# Antibody Fv variants against a bacterial nucleotidyltransferase

Target nucleotidyltransferase: MMDDDLDIRWKQRFQNFEKSLKLLEGALAVRSPDIYQRAGMIQFFETTFELSWKMMKDYFEAEGFSDVKSPRAAIKQGFESGLLQEGHAWMELLKDRNLTAHTYDEETAEKVEKLIEGKYIPIIRDLHETFKKLNDA

Starting Fv, with heavy (HC) and light (LC) chains each numbered sequentially: VH: QVQLVQSGAEVKKPGASVKVSCKAFGYTDTNYAIHWVRQAPGQGLEWVGWINIGNGFTRYAQKFQGRVTMTRDTSISTAYMELSRLRSDDTAVYYCARSRVVLPQKLDSWGQGTMVTVSS VL: DIQMTQSPSSVSASVGDRVTIACQASQYISRRVNWYQQRPGKAPQLLIYKTRNLHSGVPSRFSGSGSGTDFTLTINSLQPEDFATYYCQQHSLEDLTFGGGTKLEIK

All structures here are modeled, so every effect on binding is a prediction and not a measurement.

## HC V101F and LC N53K

HC V101, in CDR-H3, rests against target L134, while LC N53, in CDR-L2, has no stable target contact. With HC V101F and LC N53K, computed binding goes up, and this variant becomes the current lead.

HC F101 keeps the contact with target L134, and LC K53 forms a salt bridge to target D4. A larger nonpolar surface against the helix and an added charge pair could each help, but their contributions cannot be separated.

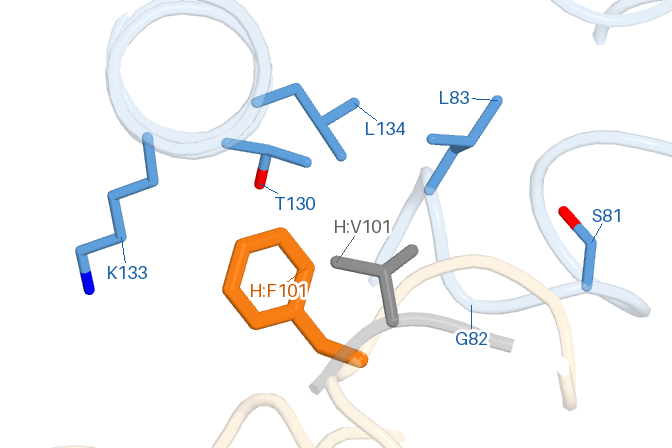
HC V101F is shown with the old side chain in gray, the new one in orange and target residues, including T130, K133 and L134, in blue. Here and below, any dashes link polar atoms that lie close in one sampled model; only those that persist from model to model count as bonds in the text.

## HC L103I and LC H91Y

HC L103 lies among target Y59, F60, E63 and F65, whereas LC H91, in CDR-L3, makes no lasting contact. Combining HC L103I with LC H91Y is predicted to be beneficial, and both substitutions are carried forward.

HC I103 stays against the aromatic residues, and LC Y91 hydrogen-bonds to target E63. The longer tyrosine plausibly reaches a carboxylate that histidine cannot, although the branching of isoleucine may also matter.

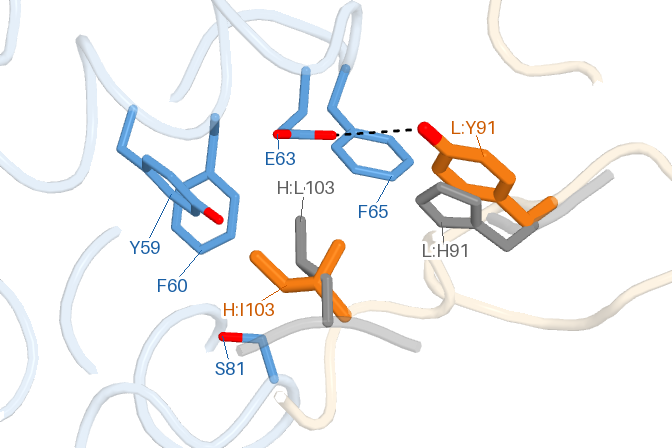
HC L103I and LC H91Y appear with target Y59, F60, E63 and F65.

## HC N55H

In CDR-H2, HC N55 hydrogen-bonds to the backbone of target F79 and L84, lies against F79 and Q85, and bonds to Q85 through its own backbone. The HC N55H variant is expected to be a weaker binder than the current lead.

Histidine retains the packing and the bond to target F79 but loses the bonds to L84 and Q85, and HC V102 leaves target G82. The ring probably cannot match the amide's hydrogen-bond geometry.

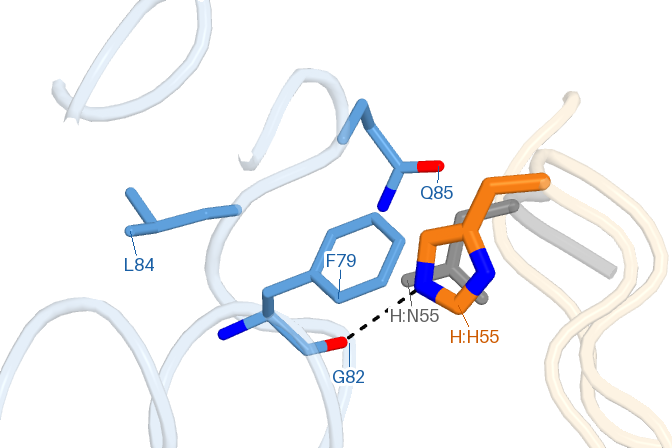
HC N55H is drawn beside target F79, G82, L84 and Q85.

## HC I103A and LC K53N

HC I103 contacts target Y59, F60 and F65, while LC K53 no longer holds a steady contact in the current lead. Computed binding goes down with HC I103A and LC K53N, so neither is kept.

HC A103 touches target E63 and bonds to Y59 through its backbone, but the aromatic packing disappears, as does the contact of HC V102 with target G82. LC N53 has no stable partner. Alanine is probably too short to cover the aromatic patch, though the LC substitution may contribute.

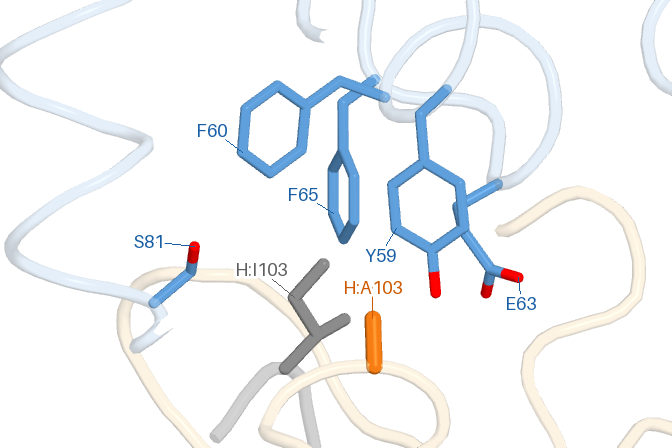
HC I103A is shown among target Y59, F60, E63 and F65.

## HC N55F

HC N55F puts a nonpolar ring in place of the amide that bonds to the backbone of target F79 and L84. The substitution is predicted to be strongly deleterious, and the current lead stands.

The variant has no reliable modeled placement, so its contacts cannot be read. Taken with HC N55H, this suggests that the site needs a compact hydrogen-bonding side chain.

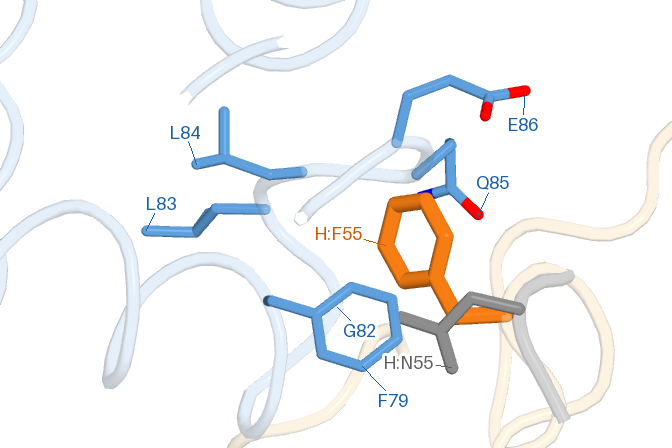
HC N55F is laid onto the earlier design's pose near target F79, L84 and Q85.

## LC S92V and LC L93F

In CDR-L3, LC S92 only grazes target F65, and LC L93 sits against target F60 and F65. LC S92V plus LC L93F is expected to give a much weaker binder and is not carried forward.

The modeled complex is too uncertain to assign contacts. Both side chains grow, so crowding at the aromatic patch is one possible cause.

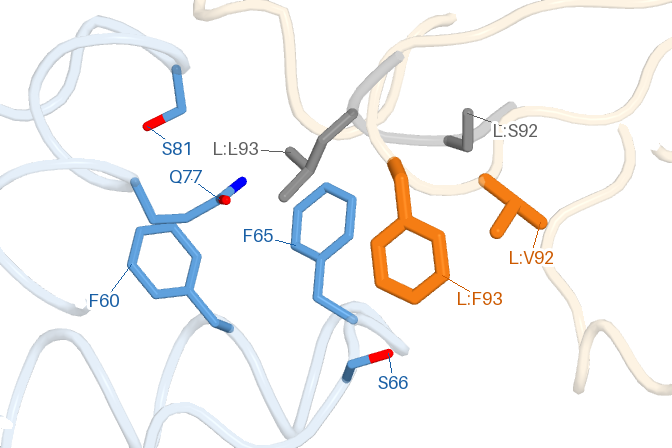
LC S92V and LC L93F appear with target F60, F65 and Q77.

## LC S92M and LC L93W

LC S92M and LC L93W replace the same serine at the edge of target F65 and the same leucine against target F60 and F65. Computed binding goes down sharply, leaving the current lead in place.

Again, no dependable binding arrangement emerges. Methionine and tryptophan may likewise need more room than this loop has, even though they suit a hydrophobic surface chemically.

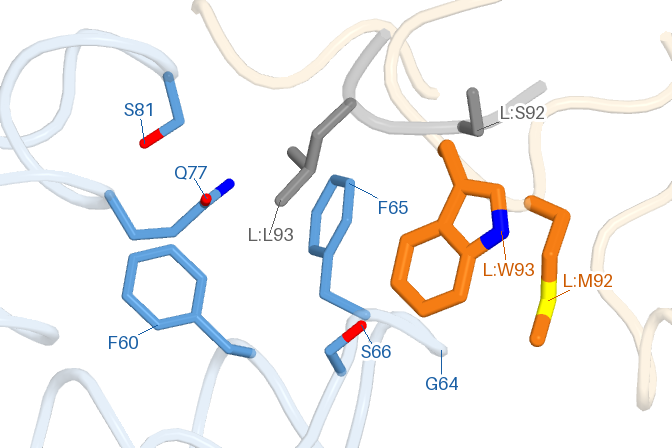
LC S92M and LC L93W are drawn near target F60, G64, F65 and Q77.

## HC F57K and HC Q105N

HC F57, in CDR-H2, lies across target F79 and E80, and HC Q105, in CDR-H3, has no consistent partner. HC F57K with HC Q105N is predicted to be deleterious and is set aside.

HC K57 still touches target F79 and bonds to the backbone of F79 and E80. HC N52 and HC N55 gain hydrogen bonds to target Q85, but HC N55 loses its hold on target F79 and L84. The new polar contacts apparently do not make up for the lost ring and the rearranged network.

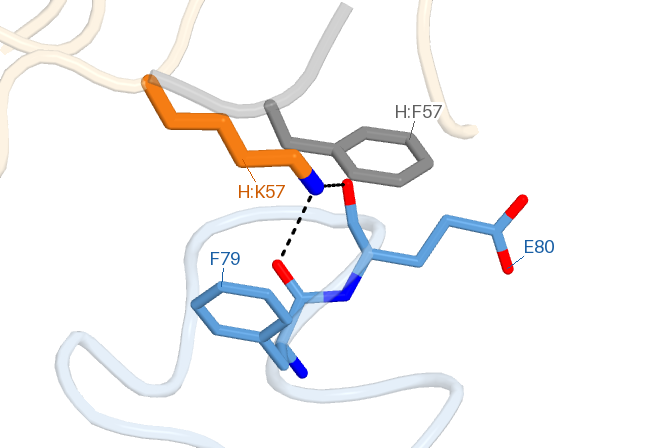
HC F57K is shown beside target F79 and E80.

## LC S92N

LC S92N alone changes the serine that brushes target F65. This variant is expected to be a weaker binder, so serine stays.

Asparagine makes the same marginal contact, and the contacts do not explain the decline. A preference for a very small residue would fit all the substitutions tried here so far.

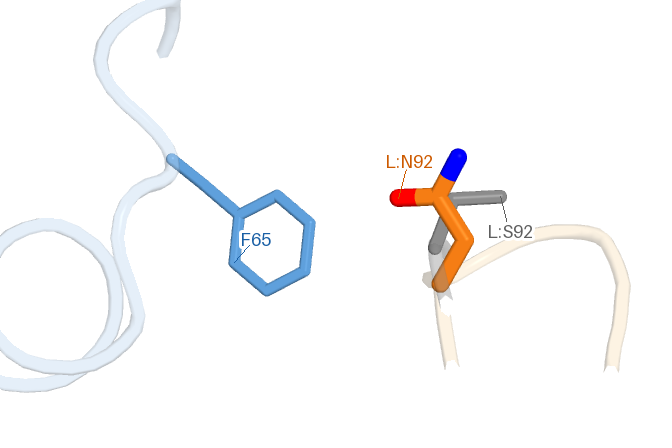
LC S92N appears next to target F65.

## HC V102T and HC Q105K

HC V102 sits against target S81 and G82, while HC Q105 lacks a stable contact. When HC V102T and HC Q105K are introduced, computed binding goes down and the current lead is retained.

HC T102 only skims target S81 and L83, and HC K105 finds no steady partner. Threonine resembles valine in shape but trades a methyl for a hydroxyl, which may be costly to bury without a hydrogen bond. An effect of the added charge cannot be excluded.

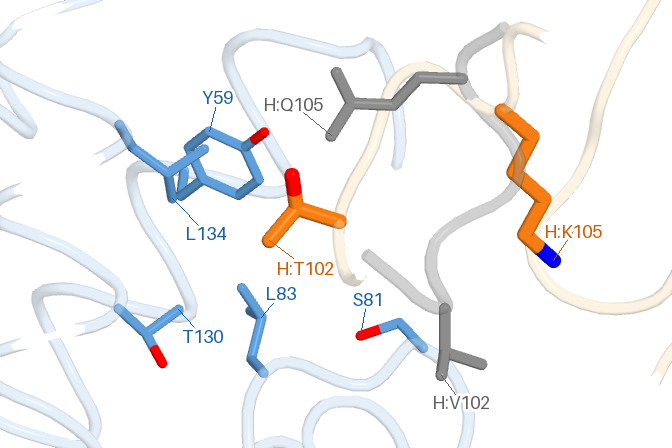
HC V102T and HC Q105K are shown near target Y59, S81 and L83, with the old binder laid onto the new pose.

## HC N52V

HC N52, in CDR-H2, has only glancing contact with target G82 and Q85. HC N52V is predicted to be beneficial, and the variant becomes the current lead.

Valine lightly touches target E80, S81 and G82. Meanwhile, HC N31 loses a hydrogen bond to target Q85 and HC V102 leaves target G82, so the contacts offer no clear explanation. A small nonpolar group may be easier to shield from water here than an amide.

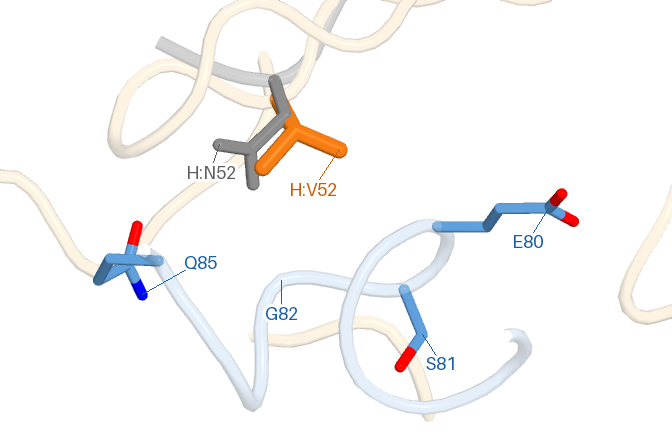
HC N52V is drawn with target E80, S81, G82 and Q85.

## HC I103R and LC R31N

HC I103 now contacts target Y59, F60, E63 and F65, with a bond from its backbone to Y59. LC R31, in CDR-L1, forms a salt bridge with target D3. The variant carrying HC I103R and LC R31N is expected to be a weaker binder and is not kept.

HC R103 merely brushes target F65 and S81, and LC N31 grazes target G64. LC R32 and LC Y91 lose their bonds to target E63, and HC F101 leaves target K133. Both a charge at the aromatic patch and the missing salt bridge are plausible causes.

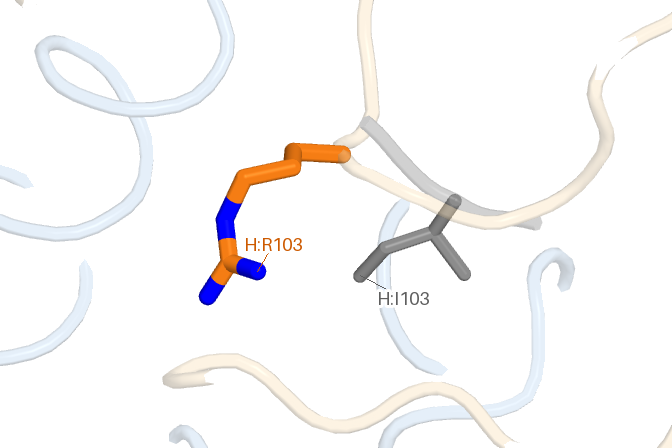
HC I103R is shown with the old binder laid onto the new pose and no target residue close enough to draw.

## HC R100E and HC I103Y

HC R100 just reaches target K133, and HC I103 covers the patch around target F60. Together, HC R100E and HC I103Y are predicted to be deleterious, so the current lead is unchanged.

HC E100 makes no stable contact, despite being opposite in charge to target K133. HC Y103 touches target Y59, E63, F65 and S81 and hydrogen-bonds to E63, while HC V102 regains target G82. However, the tyrosine lacks the contact with target F60 and the backbone bond to Y59, suggesting a poorer fit than isoleucine.

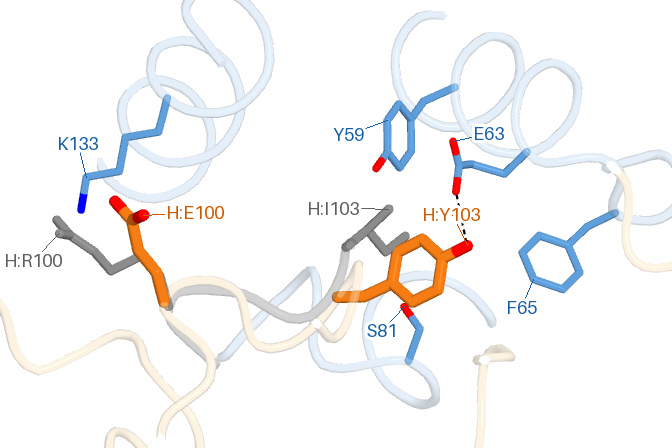
HC R100E and HC I103Y appear with target Y59, E63, F65 and K133, with the old binder laid onto the new pose.

## HC V52L and LC S92V

HC V52 lightly touches target E80, S81 and G82, as LC S92 does target F65. With HC V52L and LC S92V, computed binding goes down steeply, and neither is adopted.

HC L52 presses against target E80 and S81 and LC V92 against target F65, but LC Y91 loses its bond to target E63. The closer packing may reflect crowding that disturbs CDR-L3. This agrees with the other enlargements of LC S92, although HC L52 may share responsibility.

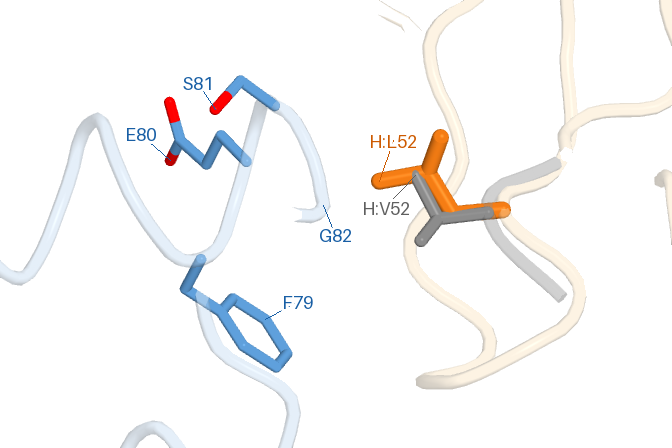
HC V52L is shown beside target F79, E80, S81 and G82.

## HC I103L and LC R31H

HC I103L restores leucine at the aromatic patch, and LC R31H replaces the arginine paired with target D3. The combination is predicted to be neutral, and the current lead stays.

HC L103 reproduces the contacts of isoleucine. LC H31 exchanges the salt bridge for a hydrogen bond to target D3 and lies against D3 and E63. Each replacement seems to preserve its position's role, although opposing effects could also cancel.

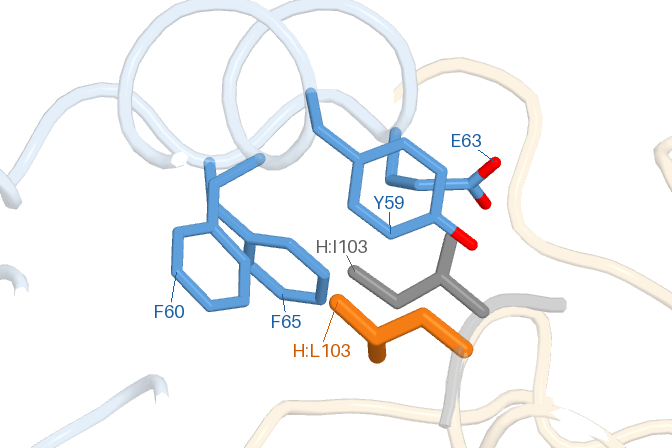
HC I103L is drawn among target Y59, F60, E63 and F65.

## HC G54S

HC G54, in CDR-H2, makes slight contact with target Q85. Computed binding is essentially unchanged by HC G54S, which is not carried forward.

Serine hydrogen-bonds to target Q85, and HC P104 gains contact with target E63. In exchange, HC N55 loses its backbone bond to target Q85, and LC R32 its bond to the backbone of target E63. The gains and losses probably offset each other.

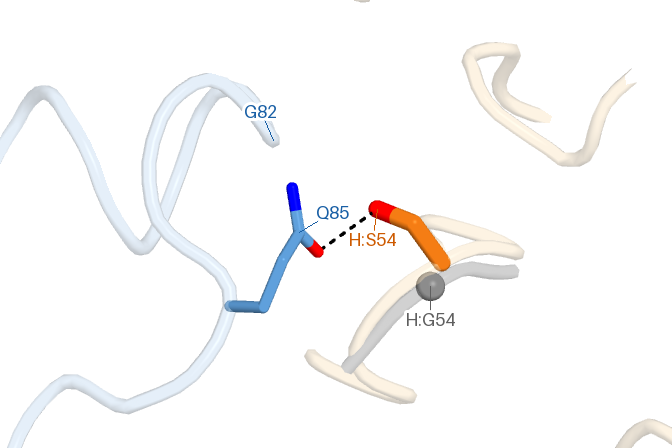
HC G54S appears with target G82 and Q85.

## HC F57T and LC K50Y

HC F57 covers target F79 and E80, while LC K50, in CDR-L2, forms a salt bridge to target E63. The variant with HC F57T and LC K50Y is expected to be a far weaker binder than the current lead.

HC T57 scarcely reaches target F79 and E80, and LC Y50 lies against target E63 and G64 with no charge pairing. Contacts also disappear between HC F101 and target K133 and between LC R32 and the target E63 backbone, and HC I103 stops packing against target Y59. Removing a ring and a salt bridge together probably loosens the wider interface.

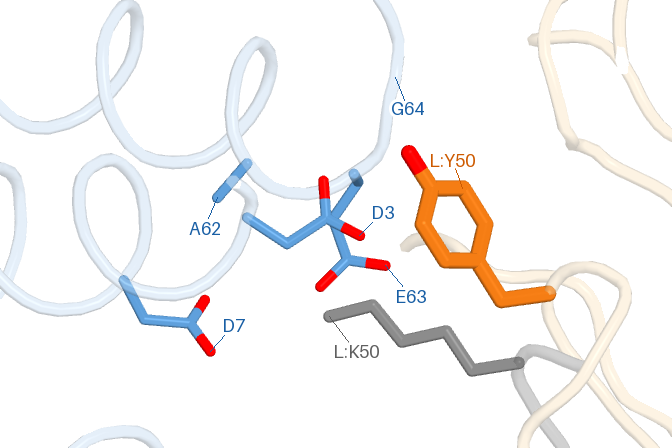
LC K50Y is shown near target D3, D7, E63 and G64.

## The final lead and what the predictions favor

The best design overall carries HC N52V, HC V101F, HC L103I, LC N53K and LC H91Y. It is expected to be a much stronger binder than the starting Fv, and its interface is modeled with confidence.

Final sequence: VH: QVQLVQSGAEVKKPGASVKVSCKAFGYTDTNYAIHWVRQAPGQGLEWVGWIVIGNGFTRYAQKFQGRVTMTRDTSISTAYMELSRLRSDDTAVYYCARSRFVIPQKLDSWGQGTMVTVSS VL: DIQMTQSPSSVSASVGDRVTIACQASQYISRRVNWYQQRPGKAPQLLIYKTRKLHSGVPSRFSGSGSGTDFTLTINSLQPEDFATYYCQQYSLEDLTFGGGTKLEIK

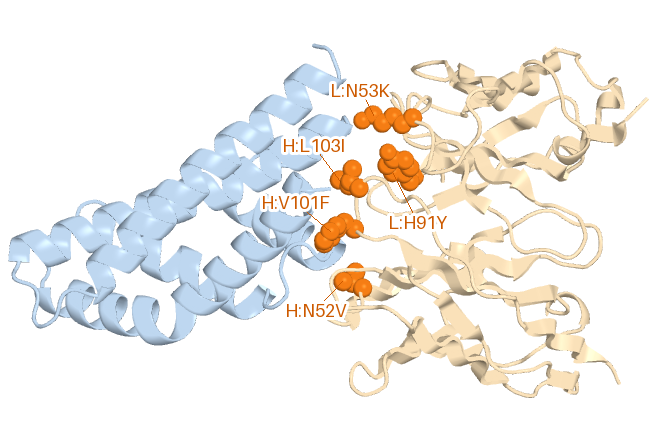
The whole final complex is shown with the target in pale blue, the binder in pale orange and side chains that differ from the start as orange spheres.

At the aromatic patch of target Y59, F60 and F65, the predictions favor medium-sized aliphatic side chains: isoleucine or leucine at HC 103, and leucine at LC 93. Nearby target E63 is served by hydrogen-bond donors and positive charge, with LC K50 supplying a salt bridge, LC Y91 a hydrogen bond and LC R32 a bond to its backbone.

Along target F79 to Q85, the models prefer the compact amide of HC N55, the ring of HC F57 and valines at HC 52 and HC 102. HC F101 lays another ring against target T130, K133 and L134. Charge pairs complete the modeled interface: HC D29 with target K133, HC R59 with target E80, and LC R31 with target D3. The HC pairs are untested by substitution, and histidine appears tolerable at LC 31.

The predictions argue against rings at HC 55 and against enlarging LC S92. Less directly, because the evidence comes from paired substitutions, they disfavor aromatics at LC 93, alanine, arginine or tyrosine at HC 103, polar replacements at HC 57 or HC 102, and loss of the charge at LC 50. Extra packing or a new hydrogen bond tends to bring no computed benefit when it displaces contacts at target E63 or around HC N55.